Scientist: How does a small helical protein grip a surface where greasy side chains lie among polar loops and exposed backbone? That is the problem posed by this site on the flagellar assembly factor FliW, from Pseudomonadota.

The target sequence is METENVAENETPESVVVETRFGDIEFSWDKGIYMPVGLLGFPEHHVFGLANIPNTSLDQFKLYQSLTDASLSFIVAPYNMESGVYADKDLMTAQKSLAIESADMAILMVVTIRSAPGGQGITMSTNLRAPILIDTARQVAWQHILPNENYSVQHDL

The starting binder, an 82-residue minibinder, is SIEELEDLEKVLLKAKIEDEKERELFQLIFFVIVSDYLSEEALENFSDEVLKIIIEFLSAFKKSKYAEKYKKIIEKILEKRQ

The two are predicted to dock like this:
């Protein structure tokens, strides 16, 4: 009877992360492994994707480090129908990362800034550096696209 | 920076949002910006009117221990100004 509790304590199925948005439970089985981390955060390798607590905004998700509660990003899943990325550029990236076309998901990291002079709020993304996810393997890279025409500050 | 918070103050004082989805987006955006700059020193530079608005945005995130911590800090600031 009591031996079951020891095994569960040593290898939990999930982790609760106390994010600034609220407490979120992440299943380790759905964790996304980033071998090289994110730009500027190469030491952070394990992330989870979740709805942002206390909101009903489904165009945005939280991309949360599972090992550092203070490290979270707002992301927008890319809609392939939007046509913002050229198909050829996505195919080149997919092949360079050995991701099957049916398995690739794309996240745009959202940057939120106050516009100078009280002109409002801007939401932008670096289109040149999307997060590309191999959903079958649960591995991801923040991949720099070679096409320099993509804006690093694209308005959303 | 403190300059970005002053720009946010101007937007907040002019904003009136009645659509629920647009208001949720606005609250999320401002929560992110405000939380990037929350320190007691930075918060002490805002007017009472703006501090009360910040409390409203923090309150939208009910299960956030982070939001509750800073609400208490702002309430302490407002009490000292009485």
């Amino acid at each position: 009877m009591e031996t079951e509790n020891v095994a569960e304590n040593e290898t939990p199925e999930s982790v609760v992360v106390e994010t600034r948005f609220g407490d979120i439970e992440f299943s380790w089985d759905k964790g996304i492994y980033m071998p090289v981390g994110l730009l500027g955060f190469p030491e952070h390798h394990v992330f989870g994707l979740a709805n942002i607590p206390n909101t009903s905004l489904d165009q945005f998700k939280l991309y949360q480090s599972l090992t550092d509660a203070s490290l979270s990003f707002i992301v927008a899943p890319y809609n392939m129908e939007s046509g913002v990325y050229a198909d050829k550029d996505l195919m080149t990236a997919q092949k360079s990362l050995a991701i099957e076309s049916a398995d690739m998901a794309i996240l745009m990291v959202v940057t939120i800034r106050s516009a100078p002079g009280g002109q409002g709020i801007t939401m932008s993304t670096n289109l040149r550096a999307p997060i590309l996810i191999d959903t079958a393997r649960q591995v991801a890279w923040q991949h720099i696209l070679p096409n320099e025409n993509y804006s690093v500050q694209h308005d959303l | 920076s403190i300059e970005e918070l002053e720009d946010l103050e101007k937007v907040l004082l002019k904003a009136k949002i009645e659509d629920e989805k647009e208001r949720e987006l606005f609250q999320l955006i401002f929560f992110v910006i405000v939380s990037d700059y929350l320190s007691e020193e930075a918060l002490e530079n805002f007017s009472d009117e703006v501090l009360k608005i910040i409390i409203e945005f923090l309150s939208a995130f009910k299960k956030s221990k982070y939001a509750e911590k800073y609400k208490k800090i702002i309430e302490k600031i407002l009490e000292k100004r009485q």

Colleague: Every structure and binding outcome here comes from computation rather than experiment. The binder's second helix lays L25, L28, I29, V32 and I33 across a hydrophobic patch that includes the target's F21, L57, F60, I112 and I121. At the rim, binder E24 hydrogen-bonds to target S56, and binder S35 and D36 meet target R20.

Scientist: Each step edits the current lead, initially the starting binder. Might the V11S, E22D, I29M variant be expected to bind more poorly?

Colleague: No; it should bind better, and it becomes the current lead. In the first helix, V11 only grazes target G120, whereas serine hydrogen-bonds to target S114 and the G120 backbone. M29 keeps the isoleucine's contacts with target I112, I121 and M123 and adds T122. Binder loop position 22 stays off the target. The serine's bonds are a plausible cause, but the edits arrive together.

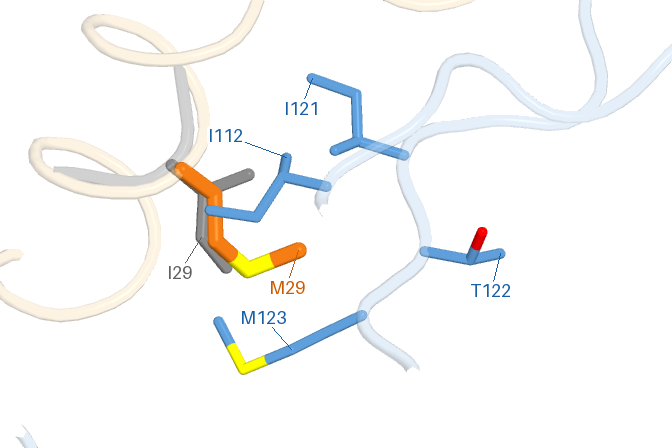
Binder edit I29M beside target I112, I121, T122 and M123, with the old side chain gray, the new one orange and target residues blue. In every panel, a dashed line is a polar contact in that particular model; the description keeps to bonds found in a majority of the models.

Scientist: Describe the change in predicted affinity from F30Q, D36N and S64Y.

Colleague: Predicted affinity falls sharply, and no reliable complex emerges. In the current lead, F30 and D36 only brush the target, while the binder's loop residue S64 hydrogen-bonds to the backbone of target R20 and touches F21. Tyrosine may be too bulky there, though any of these edits could be responsible. None is kept.

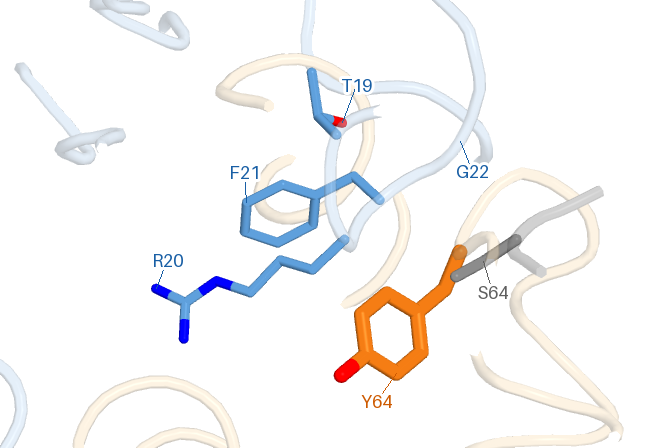
S64Y, laid onto the earlier design's pose, near target T19, R20, F21 and G22.

Scientist: Are D19Y and K62H predicted to strengthen or weaken binding?

Colleague: They are predicted to strengthen it, and both join the current lead. D19, in the first helix, has no lasting target contact, and tyrosine just reaches target I121. Binder position 62 only skims target N54 before and after. Binder S11 gains a hydrogen bond to the target's A115 backbone, but the edited residues' own contacts explain little.

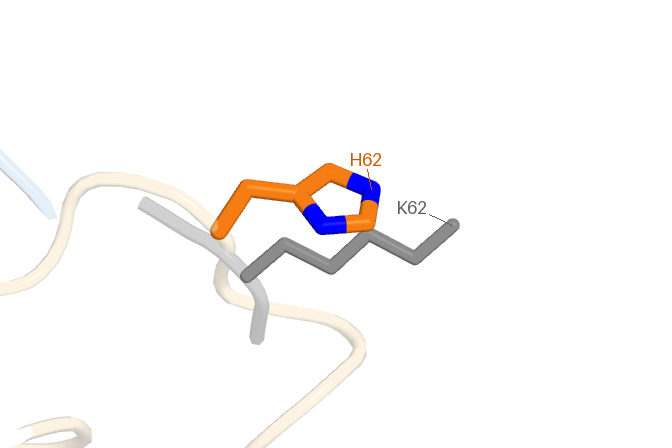
K62H, with no target residue close enough to be drawn.

Scientist: Are L8I and K14H expected to increase affinity?

Colleague: No; a decrease is expected, so both are dropped. These first-helix positions keep their contacts, 8 faintly with target S114 and 14 with target Q119 and G120. However, binder S11 loses its hydrogen bonds to the target backbone at A115 and Q119, suggesting that the helix sits less well against that stretch.

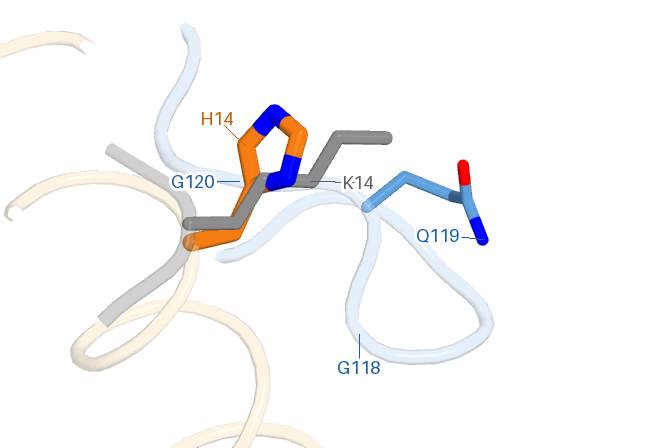
K14H beside target G118, Q119 and G120.

Scientist: Might D7N, L25Y and Y66F be expected to make binding poorer?

Colleague: Yes, much poorer binding is expected, and the current lead stands. Binder position 7 still touches target G117, and 66 still rests against target R20. Y25, in the second helix, keeps the leucine's contact with target F60 and adds M123. Putting a hydroxyl into that greasy area could be costly, but the contacts don't identify a culprit.

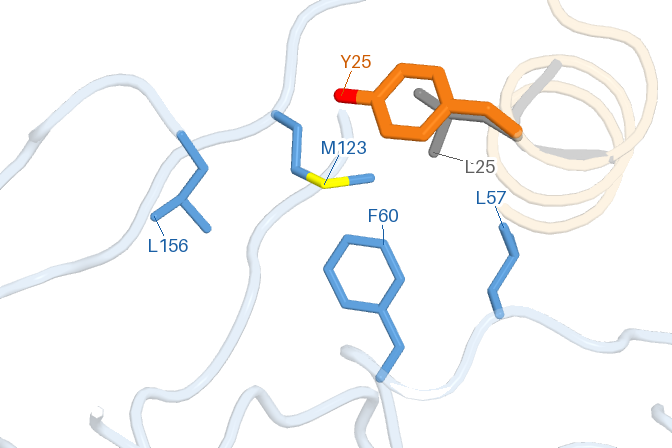
L25Y among target L57, F60, M123 and L156.

Scientist: What happens to predicted affinity with L8Y, L28S and V32S?

Colleague: It falls steeply, with no dependable docking, so the edits are discarded. Binder L28 normally covers target F21, I52 and L57, and V32 covers target F21 and I112. Serines are small and polar, so they probably leave that patch poorly filled. The replacement of L8, which hardly meets the target, may also contribute.

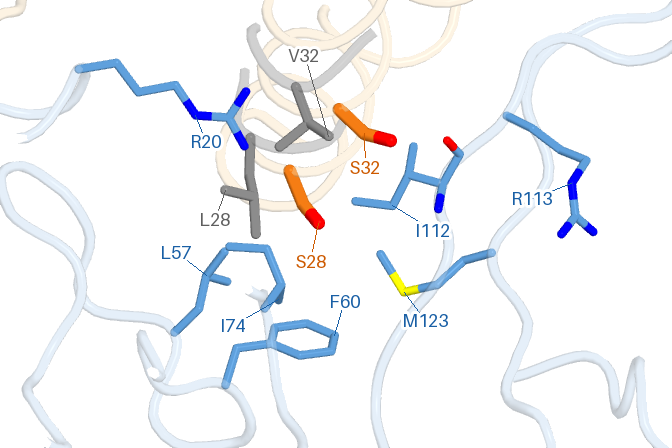
L28S and V32S, laid onto the earlier design's pose, with target R20, L57, F60, I74, I112, R113 and M123.

Scientist: Is F30Y alone predicted to strengthen or weaken binding?

Colleague: It is predicted to weaken it, so phenylalanine stays. F30, in the second helix, has no persistent target contact, while tyrosine leans on target I121. Meanwhile binder S11 loses its bond to the target's A115 backbone, and binder K14 leaves target G120. The new contact may come at the expense of the first helix's fit.

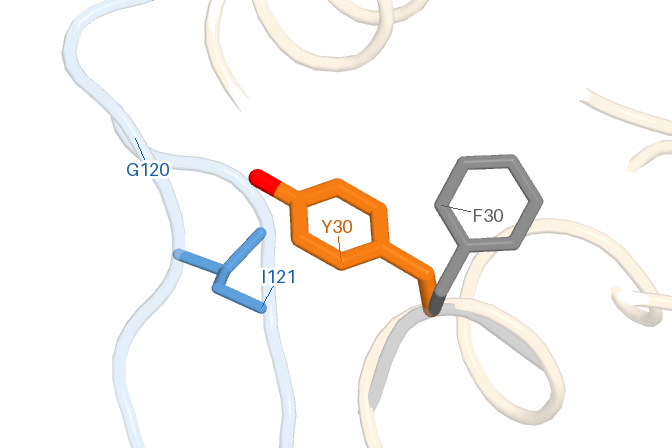
F30Y near target G120 and I121.

Scientist: Is S64D expected to increase affinity?

Colleague: No; essentially no change is expected, and it isn't adopted. Aspartate gives up the serine's contacts with target R20 and F21 and sits near the like charge of target D23. The salt bridge from binder K65 to target E18 also goes, as does binder Y66's contact with target R20. These rim contacts apparently contribute little.

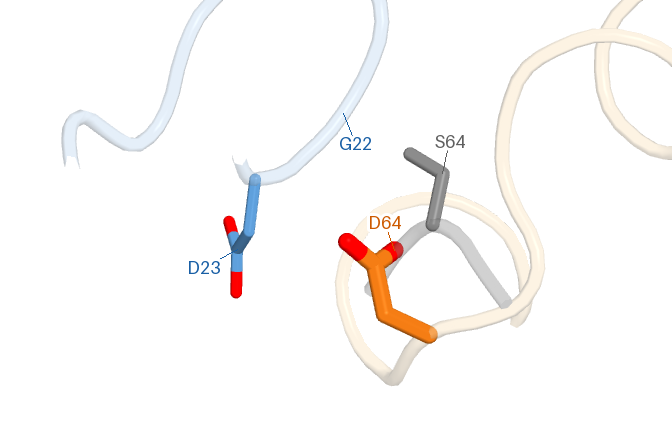
S64D near target G22 and D23, with the old binder laid onto the new pose.

Scientist: Might the S11I variant be expected to bind more poorly?

Colleague: Yes, poorer binding is expected, and serine stays. S11 hydrogen-bonds to target S114 and the backbone of A115, Q119 and G120. Isoleucine touches the same region but has no hydroxyl to offer, and binder K14 and A15 lose their target contacts too. With this edit isolated, I infer that a small polar side chain suits the exposed backbone better.

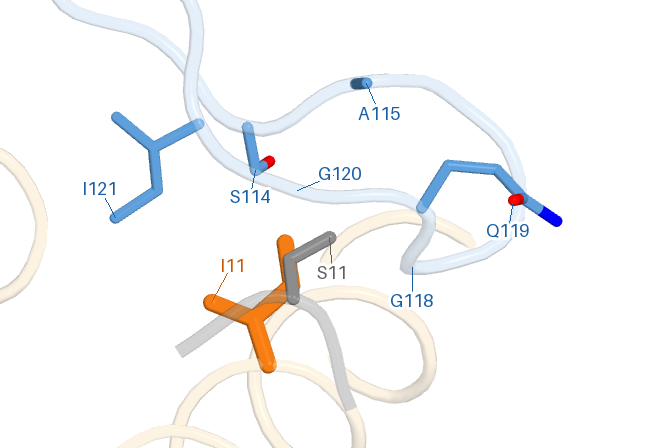
S11I beside target S114, A115, G118, Q119, G120 and I121.

Scientist: Describe the predicted effect of E24Q, I33E and A60G on affinity.

Colleague: Predicted affinity drops a long way, and none is carried forward. Binder Q24 retains the hydrogen bonds to target S56, and binder position 60 remains marginal to target N54. I33 lies against target I112, R113 and I121, but glutamate keeps only I112. A charge on that hydrophobic surface is a likely cost, though glycine could also loosen the binder's fourth helix.

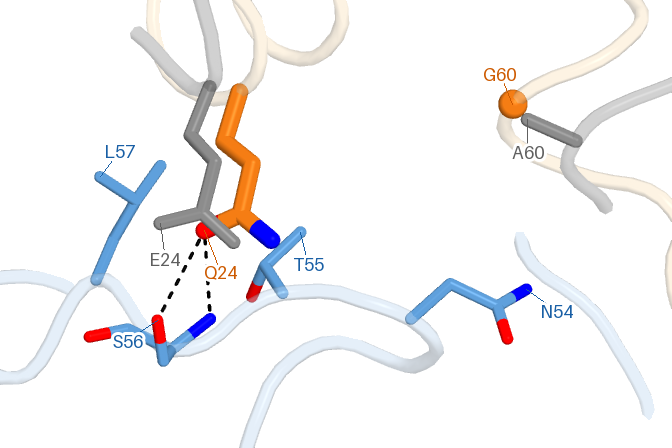
E24Q and A60G with target N54, T55, S56 and L57.

Scientist: Is V50L predicted to strengthen or weaken binding?

Colleague: Neither; predicted binding stays about the same, and the current lead keeps valine. This position in the fourth helix makes no sustained target contact with either side chain, so a modest hydrophobic swap has little to act on.

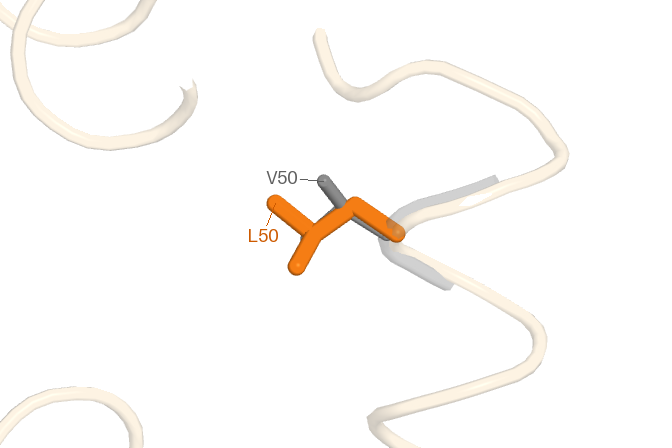
V50L, with no target residue near enough to be drawn.

Scientist: Are E24D, L28M and F61M expected to increase affinity?

Colleague: Yes, an increase is expected, and this becomes the current lead. The shorter D24 keeps the hydrogen bond to target S56's backbone but loses the one to its side chain. M28 holds target I52 and L57, gives up F21 and gains F60 and I74. Binder loop residue M61 keeps target F21 and releases N54. Flexible methionines may fit the patch more comfortably, but no single edit can take the credit.

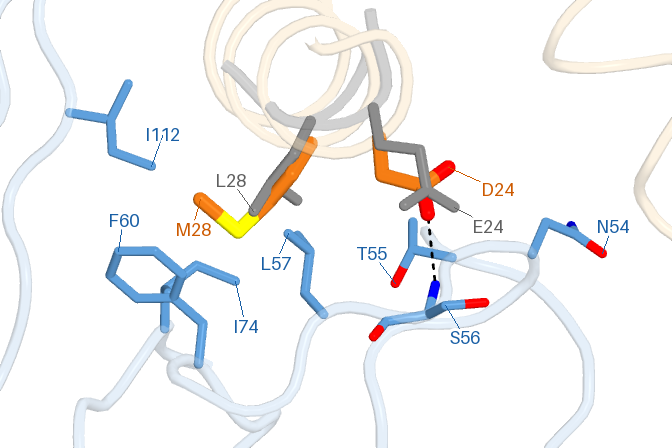
L28M and E24D with target N54, T55, S56, L57, F60, I74 and I112.

Scientist: Might F31M be expected to bind more poorly?

Colleague: No; it should bind better, so it enters the current lead. F31, in the second helix, presses against target F21, whereas methionine only brushes target R20 and F21. Binder M28 now reaches target F21, and binder K65 touches target E18. Removing a rigid ring may let the neighbouring side chains settle closer.

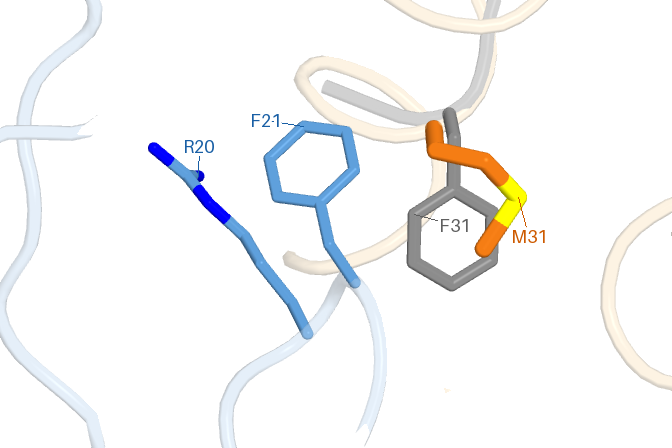
F31M beside target R20 and F21.

Scientist: How does predicted affinity change with S1G?

Colleague: It holds steady, and the edit isn't kept. Neither residue engages the target from the binder's N-terminus. Binder M31 touches target F21 a little more firmly, with no evident benefit.

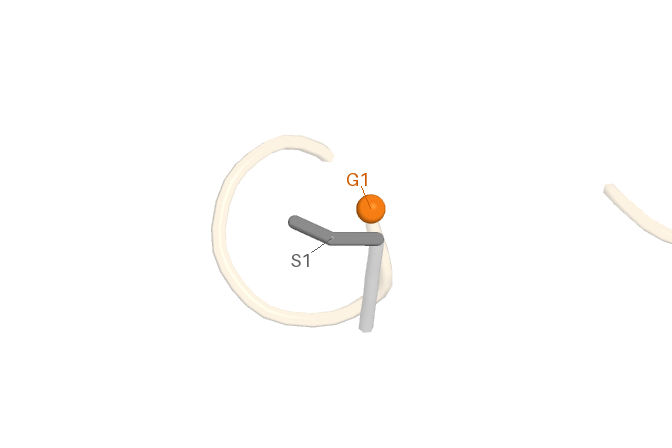
S1G, with no target residue within drawing range.

Scientist: Is L8K predicted to strengthen or weaken binding?

Colleague: It is predicted to weaken it greatly, leaving no credible bound arrangement, so leucine stays. L8 only grazes target S114, so its target contacts don't explain this. It may help hold the binder's first helix in place, a job that a charged lysine would do poorly.

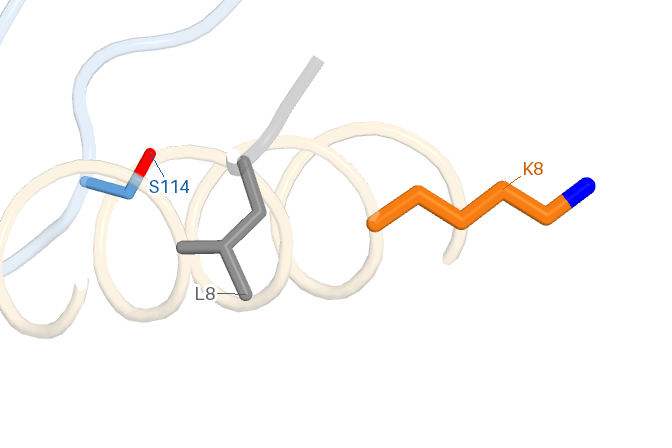
L8K, laid onto the earlier design's pose, near target S114.

Scientist: Are I2L, L8I and M28L expected to increase affinity?

Colleague: No; no real change is expected, and the current lead remains. Binder position 2 stays off the target, and I8 skims target S114 as leucine does. L28 retains the methionine's partners and adds target I112. So either residue seems workable at 28, and isoleucine appears tolerable at 8, although offsetting effects are possible.

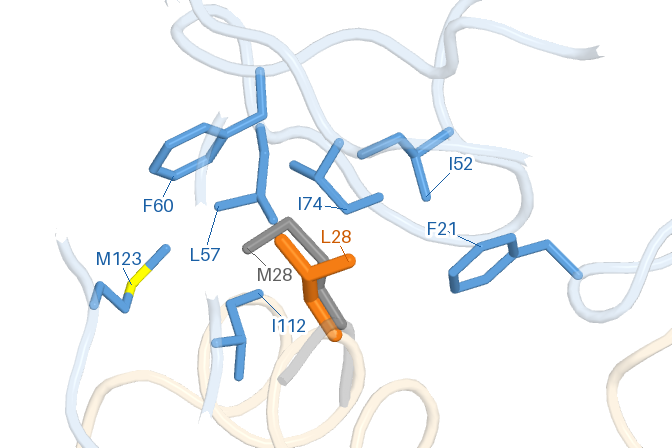
M28L among target F21, I52, L57, F60, I74, I112 and M123.

Scientist: Might the I33F, M61R, K65A variant be expected to bind more poorly?

Colleague: Yes, far poorer binding is expected, and it is set aside. F33 keeps target I121 but trades I112 and R113 for S114. R61 abandons the methionine's contacts with target F21 and G22, and A65 scarcely reaches target E18. Binder M28 also loses target F21. Poorer hydrophobic coverage is a reasonable explanation, though the edits can't be separated.

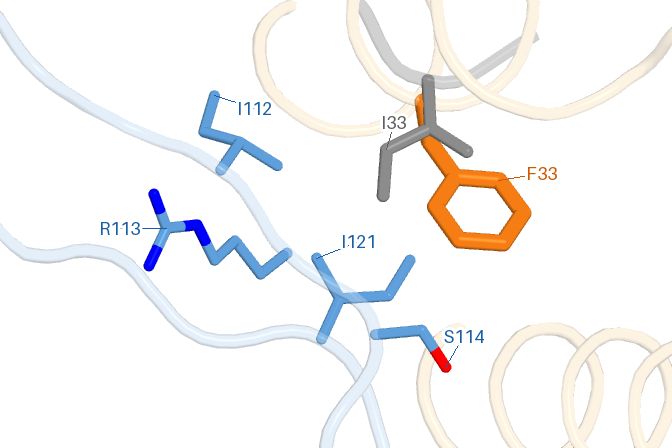
I33F beside target I112, R113, S114 and I121.

Scientist: Which design is best overall?

Colleague: The one carrying V11S, D19Y, E22D, E24D, L28M, I29M, F31M, F61M and K62H. It is predicted to bind far better than the start, with a confidently modelled interface.

Its sequence is SIEELEDLEKSLLKAKIEYEKDRDLFQMMFMVIVSDYLSEEALENFSDEVLKIIIEFLSAMHKSKYAEKYKKIIEKILEKRQ

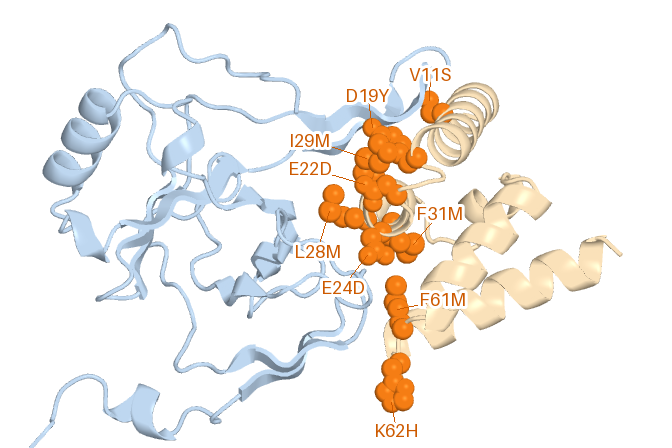
The whole final complex, with the target pale blue, the binder pale orange and side chains that differ from the start as orange spheres.

Scientist: So what does this target want from a binder?

Colleague: The predictions favor aliphatic side chains or methionine at binder positions 25, 28, 29, 32 and 33, covering the target's F21, I52, L57, F60, I74, I112, I121 and M123. Beside target F21, they prefer methionine to phenylalanine at 31 and accommodate it at 61.

Around that core, they favor serine at binder position 11, bonding to target S114 and the nearby backbone. The best design also uses binder D24 to reach the target's S56 backbone and binder S35 to meet target R20, while the contacts from binder position 64 seem dispensable.

They argue against isoleucine at 11, tyrosine at 30 and lysine at 8, where leucine or isoleucine looks safer. Polar, charged or bulky aromatic replacements in the hydrophobic core also look best avoided, though that evidence comes from combined edits.